The surface that the binder covers, on a luciferase domain-containing protein from Streptomyces, is made mostly of loops, with short stretches of strand and helix among them. The binder is a nanobody. All structures and binding effects described here are predicted by computer, and none has been measured.

Target sequence: MTFPALPPREGERPRTGPEVPHLQLSQTSPAEVREGLLRWMDAALPGTDWGGSKVSAPGFAHVHADGSLHLALDPADRAAFLSSGWGEKHPLDDHGFNVVMLYAPRDRTELDVAKQVIAASYTYATGRAPMSDAAAA

Starting nanobody: EVQLVESGGGLVQPGGSLRLSCAASGRTSSIFEMGWFRQAPGQEREFVALIQLLNGKTDYSDSAKGRFTISRDNAKNTVYLQMNSLKPEDTGVYFCAALGMRGGARLYWGQGTQVTVSS

Modelled complex:
Amino acid sequence: MTFPALPPREGERPRTGPEVPHLQLSQTSPAEVREGLLRWMDAALPGTDWGGSKVSAPGFAHVHADGSLHLALDPADRAAFLSSGWGEKHPLDDHGFNVVMLYAPRDRTELDVAKQVIAASYTYATGRAPMSDAAAA
Amino acid sequence: EVQLVESGGGLVQPGGSLRLSCAASGRTSSIFEMGWFRQAPGQEREFVALIQLLNGKTDYSDSAKGRFTISRDNAKNTVYLQMNSLKPEDTGVYFCAALGMRGGARLYWGQGTQVTVSS
Repeated sequence: MTFPALPPREGERPRTGPEVPHLQLSQTSPAEVREGLLRWMDAALPGTDWGGSKVSAPGFAHVHADGSLHLALDPADRAAFLSSGWGEKHPLDDHGFNVVMLYAPRDRTELDVAKQVIAASYTYATGRAPMSDAAAA
Repeated sequence: EVQLVESGGGLVQPGGSLRLSCAASGRTSSIFEMGWFRQAPGQEREFVALIQLLNGKTDYSDSAKGRFTISRDNAKNTVYLQMNSLKPEDTGVYFCAALGMRGGARLYWGQGTQVTVSS
């Protein structure tokens, strides 16, 4: 596994839509938290496209307006992630594709958990480690 | 938009081999993963093999392991399925599929190519 055991997620499972587009409907990210996530992804995960603005860069994940994400994980990380309560299968997973939803972080503590999952997805997709915040400064 | 075109299907005797091809066109940089599914009449599509285009990592169904090999040619935006030691149970329509991850998870399918394994 490329990330440590995740802490349990506090509270009830958020409401999500049952179909594509697979969206989170409750417990969404505050704007400041989502903005922090986007800034971190931009600095730490160069050479990838997660918002659609870097057309020539490969995509490994997508960030929704609600703060949730779709991403891929290797099989061991995926199994740990799905049992952790931090996300759920995407409807396309039932067809064998490796895509899950990571629930929107609600605060800074949850943002730190999200970063670990996203970093694992990035490494799985690209073979590269995220850049540190100090290197991005 | 991504378009996928399969080729290479046909009739073959048990124990024979076939090589399927899937050429991708359109917004191919959006594709994270490509592969093959198959469907026998009256059954659901089943996973056969997948390959991630950036890193070459592969995954196979239990029925495909040891007999089928998925590969890629990035210069041609094409993936291949080499099928060896074919059995009647492998008969079906083989669909190329691609998972795009840009702008949300999105699945693209080809039209399918028939593979028939019969003595």

Residues are numbered sequentially along each chain, not by an antibody scheme. Mutations are always in the binder, and each step is made on, and compared with, the best design so far. The starting design has no reliably modelled position on the target.

The first step puts glutamate in place of Leu50 in CDR2 and leucine in place of Gly104 in CDR3. Computed binding goes down. One mutation adds charge and the other bulk, but neither design docks convincingly, so contacts cannot explain the loss.

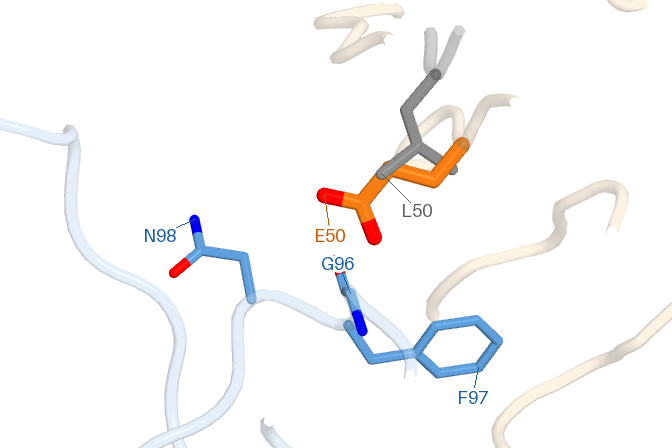
Glutamate in place of Leu50, with the old side chain gray, the new one orange and the target's Gly96, Phe97 and Asn98 blue. Dashes in these pictures mark polar contacts in a single prediction; a bond that most other predictions lack is treated as absent in the text.

Aspartate in place of Ala98, at the base of CDR3, is predicted to be damaging. The placement stays uncertain. A charge may be hard to accommodate where the loop leaves the framework.

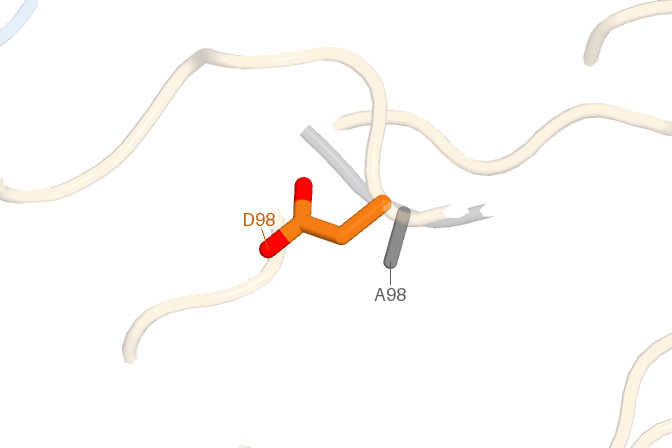
Aspartate in place of Ala98, with the old binder overlaid on the new pose and no target residue near enough to draw.

With phenylalanine in place of Leu99 in CDR3, the nanobody is a poorer predicted binder. The side chain stays hydrophobic but becomes larger and more rigid, and no dependable interface appears.

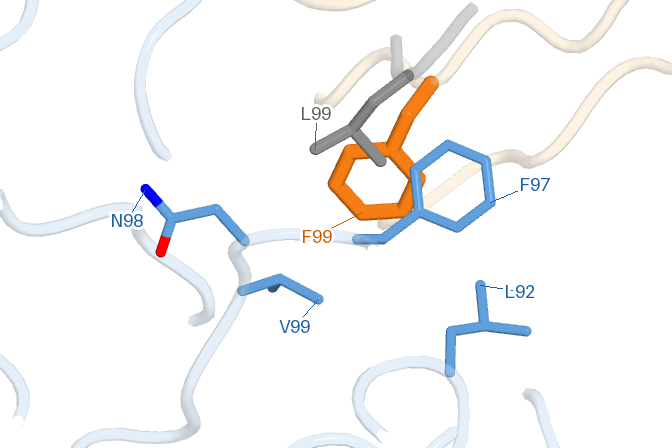
Phenylalanine in place of Leu99, with the target's Leu92, Phe97, Asn98 and Val99.

The next step combines methionine in place of Leu99, tryptophan in place of Gly104 and tyrosine in place of Leu107. This design is predicted to bind more weakly. CDR3 gains considerable bulk without settling on the target, and the mutations' effects cannot be separated.

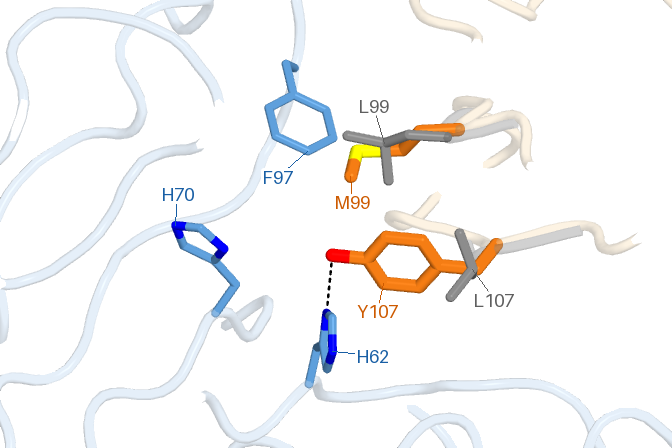
Tyrosine in place of Leu107 and methionine in place of Leu99, with the old binder overlaid on the new pose and the target's His62, His70 and Phe97.

Phenylalanine in place of the binder's Ala97 sends computed binding down. There may be little room for a ring at the foot of CDR3, though the pose is too doubtful to show this.

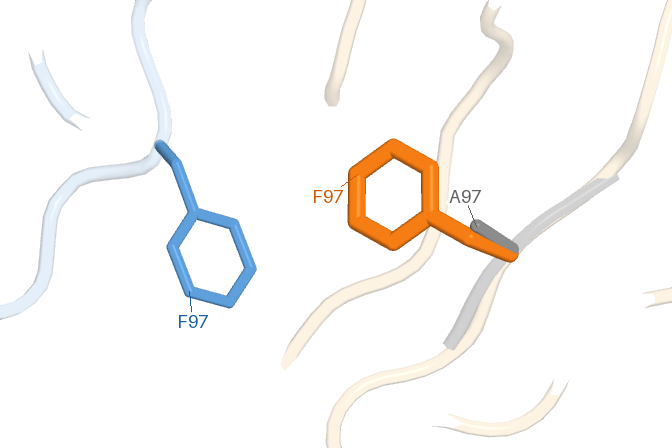
Phenylalanine in place of Ala97, with the old binder overlaid on the new pose and the target's Phe97.

Phenylalanine in place of Arg102, together with leucine in place of Gly104, gives a poorer predicted binder. CDR3 loses a positive charge and a flexible residue. Either could matter, and there are no trustworthy contacts to decide between them.

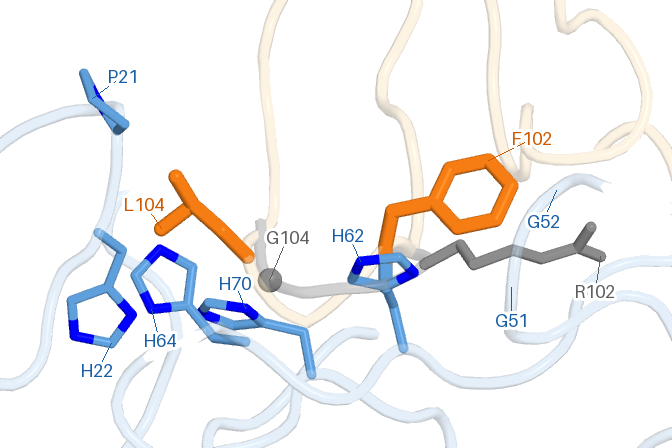
Phenylalanine in place of Arg102 and leucine in place of Gly104, with the old binder overlaid on the new pose and target residues including His22, His62, His64 and His70.

Threonine in place of Gly103 and tyrosine in place of Ala105 are jointly predicted to be damaging. Both enlarge small CDR3 residues and might restrict the loop's shape, but the binding mode remains unresolved.

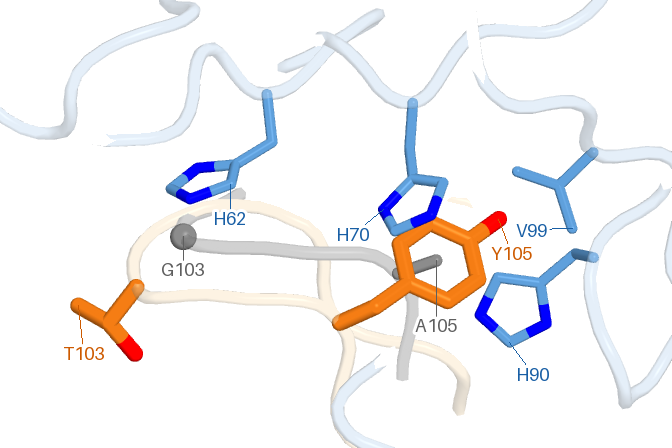
Tyrosine in place of Ala105 and threonine in place of Gly103, with the target's His62, His70, His90 and Val99.

With tyrosine in place of both Phe32 in CDR1 and Leu99, the nanobody is predicted to bind more weakly. The added hydroxyl groups could form hydrogen bonds, but no firm pose identifies a partner. The starting design is still the best design so far.

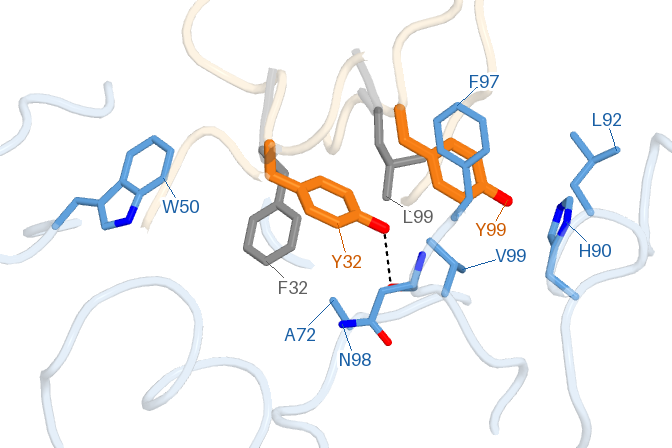
Tyrosine in place of Leu99 and Phe32, with target residues including Trp50, Ala72, Leu92 and Phe97.

Phenylalanine in place of Met101 in CDR3 makes a better predicted binder. The design now has a defined pose, with the ring lying against the target's Phe60, Ala61, His70, Leu71 and Val99. A flat, rigid side chain probably fills this largely hydrophobic site better than flexible methionine and anchors the loop. The mutation is carried forward.

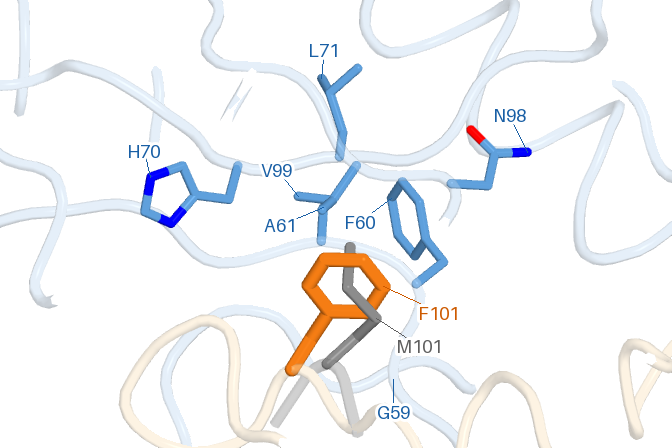
Phenylalanine in place of Met101, with target residues including Phe60, Ala61, His70, Leu71 and Val99.

Isoleucine in place of Leu99, paired with threonine in place of Gly103, brings computed binding down. Beforehand, Leu99 rests against the target's Phe97, and Gly103 grazes the target's His62. Afterwards the pose is uncertain again. Both new residues branch close to the backbone, which may disturb CDR3, although neither is tested alone.

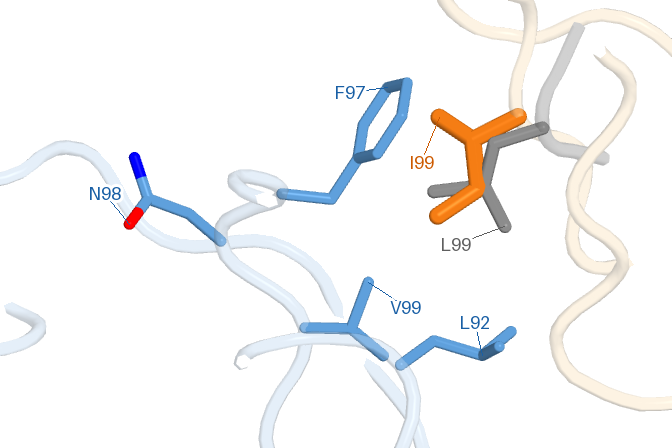
Isoleucine in place of Leu99, with the target's Leu92, Phe97, Asn98 and Val99.

Valine in place of both Ile31 in CDR1 and Ala105 in CDR3 is predicted to be advantageous. Position 31 has no consistent target contact with either residue. Ala105 touches the target's His90, whereas valine also reaches His70, so a little more nonpolar surface against these rings is a plausible, though unisolated, cause. Elsewhere, the binder's Phe32 moves from the target's Ala125 to Phe60, and the binder's Leu50 picks up the target's Gly96. Both valines are kept.

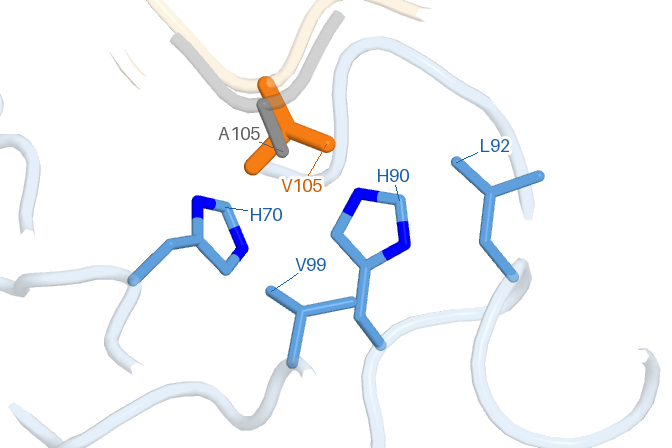
Valine in place of Ala105, with the target's His70, His90, Leu92 and Val99.

Glutamine in place of Glu33 in CDR1 is predicted to be tolerated, leaving binding about the same. Both residues hydrogen bond to the backbone of the target's Asn98, so the charge seems dispensable, and glutamine also leans against that residue. New contacts, including the binder's Phe47 with the target's Gly96, may be offset by losses: the binder's Phe32 leaves the target's Phe60 and Ala72, and Ser29 leaves the target's Ser56. The best design so far is unchanged.

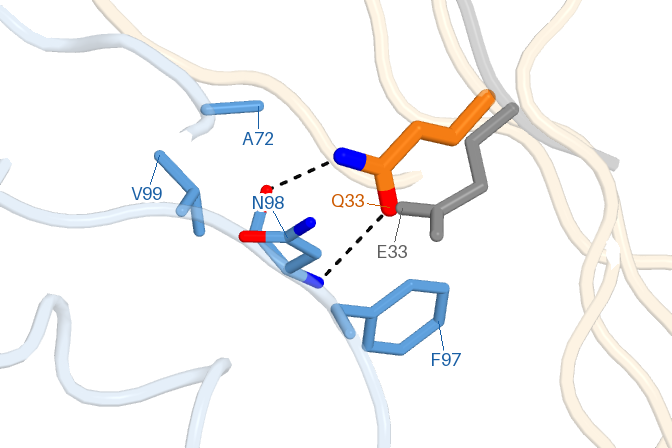
Glutamine in place of Glu33, with the target's Ala72, Phe97, Asn98 and Val99.

Glutamine in place of Glu33 returns with two CDR2 mutations, glycine in place of Leu54 and tyrosine in place of Lys57. The design is predicted to bind far more weakly. Glutamine keeps its bond to the target's Asn98, and tyrosine adds the target's Pro75 to lysine's contact with Tyr124. Leu54, however, sits against the target's Pro58 and Ala125, while glycine only brushes Ala125. Since glutamine alone makes little difference, the cost probably lies in CDR2.

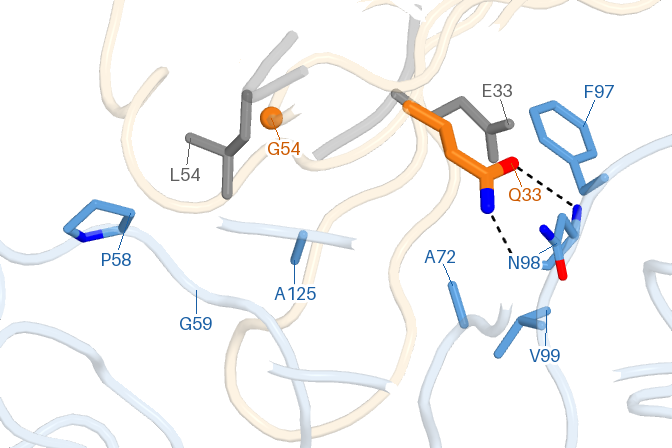
Glutamine in place of Glu33 and glycine in place of Leu54, with target residues including Pro58, Asn98 and Ala125.

On its own, tyrosine in place of Lys57 yields a poorer predicted binder. It again meets the target's Pro75 and Tyr124, and the binder's Phe32 regains the target's Ala125. However, the binder's Leu50 loses the target's Gly96 and Phe97, and Ser29 loses the target's Ser56. The ring may buy local contact by shifting the nanobody. This drop is smaller than the previous one, suggesting that removing Leu54 adds a cost of its own.

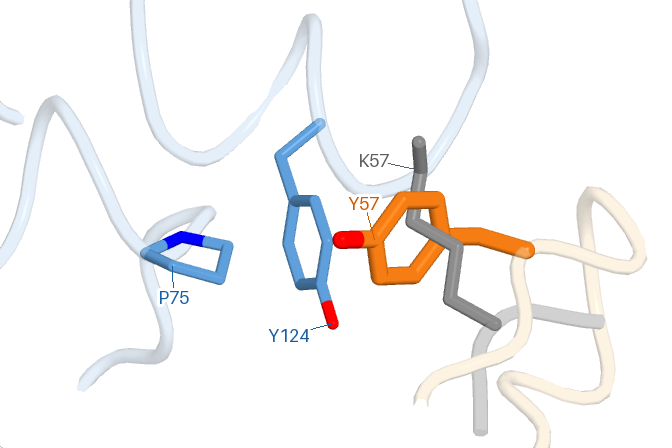
Tyrosine in place of Lys57, with the target's Pro75 and Tyr124.

With asparagine in place of Phe32, isoleucine in place of Leu50 and glycine in place of Leu54, computed binding goes down sharply. The old side chains touch the target at Phe60 and Ala72, at Gly96 and Phe97, and at Pro58 and Ala125, respectively. The new design has no reliable pose. Glycine at 54 is common to both large losses, which makes it a suspect without clearing the other mutations.

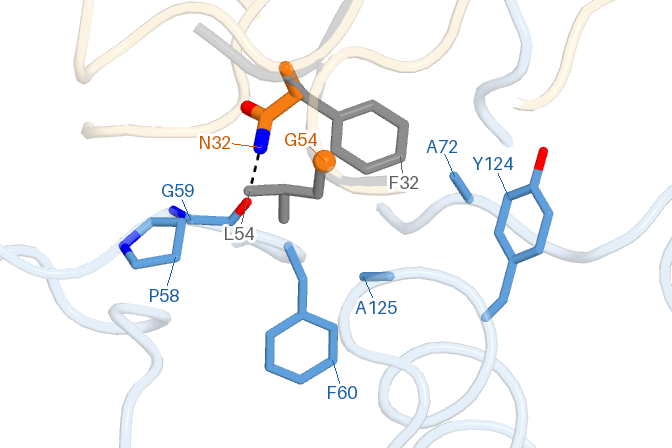
Asparagine in place of Phe32 and glycine in place of Leu54, with target residues including Pro58, Phe60, Ala72 and Ala125.

Asparagine in place of Phe32, glutamine in place of Glu33 and valine in place of Leu107 give a design predicted to bind more tightly. Position 32 trades nonpolar contact with the target's Phe60 and Ala72 for a hydrogen bond to the backbone of Gly59, a sensible use of an amide beside a loop. Glutamine holds the target's Asn98 as before, and the smaller valine preserves leucine's contacts with the target's Leu92 and Phe97. The binder's Phe47 takes over the target's Gly96 from Leu50, and Ser29 loses the target's Ser56. No single mutation can be credited, and all three are kept.

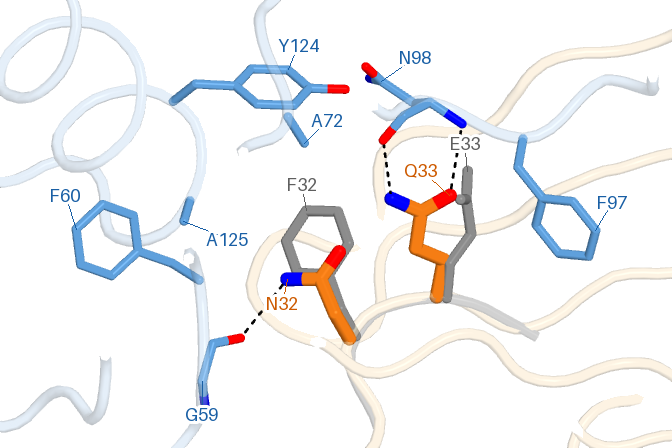
Asparagine in place of Phe32 and glutamine in place of Glu33, with target residues including Gly59, Phe60, Ala72 and Asn98.

This design is the best overall, carrying Val31, Asn32, Gln33, Phe101, Val105 and Val107. It is a far better predicted binder than the start, though its interface is modelled with only moderate confidence.

Final nanobody: EVQLVESGGGLVQPGGSLRLSCAASGRTSSVNQMGWFRQAPGQEREFVALIQLLNGKTDYSDSAKGRFTISRDNAKNTVYLQMNSLKPEDTGVYFCAALGFRGGVRVYWGQGTQVTVSS

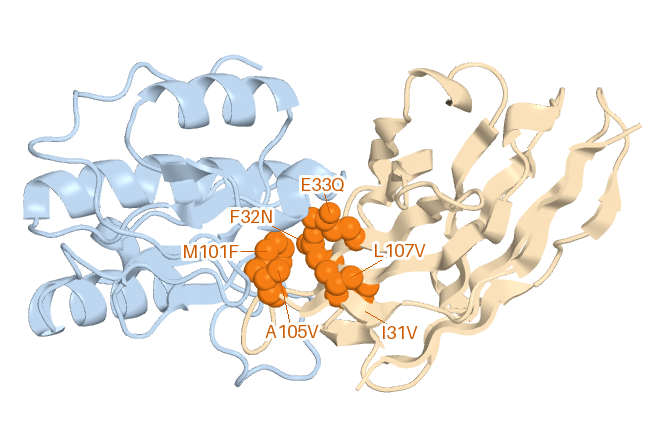
The whole final complex, with the target pale blue, the binder pale orange and side chains that differ from the start as orange spheres.

For this target, the predictions favor a hydrophobic center with polar anchors around it. The clearest preference is phenylalanine at binder position 101, among the target's Phe60, Ala61, His70, Leu71 and Val99. The target's Phe97 is surrounded by the binder's Phe37, Leu50, Ala97, Leu99, Val107 and Trp109, while compact Val105 suits the target's His70 and His90. In CDR2, the favored arrangement has Leu54 against the target's Pro58 and Ala125, and Gln52, Asn55 and Lys57 around the target's Tyr124.

The polar anchors mostly use the target's backbone. The binder's Ser29, Asn32 and Gln33 hydrogen bond to it at Val55, Gly59 and Asn98, respectively. The binder's Arg102 does so at the target's Lys54 and Ala57 and forms a salt bridge with Asp49, while the backbones of the binder's Phe101 and Gly104 bond to the target's His62.

The predictions argue against aromatic residues at binder positions 57, 97 and 99, and against aspartate at 98. On weaker evidence, from combined mutations only, they also disfavor reducing Leu54 to glycine, enlarging Gly103 or Gly104, and replacing Leu50 or Arg102.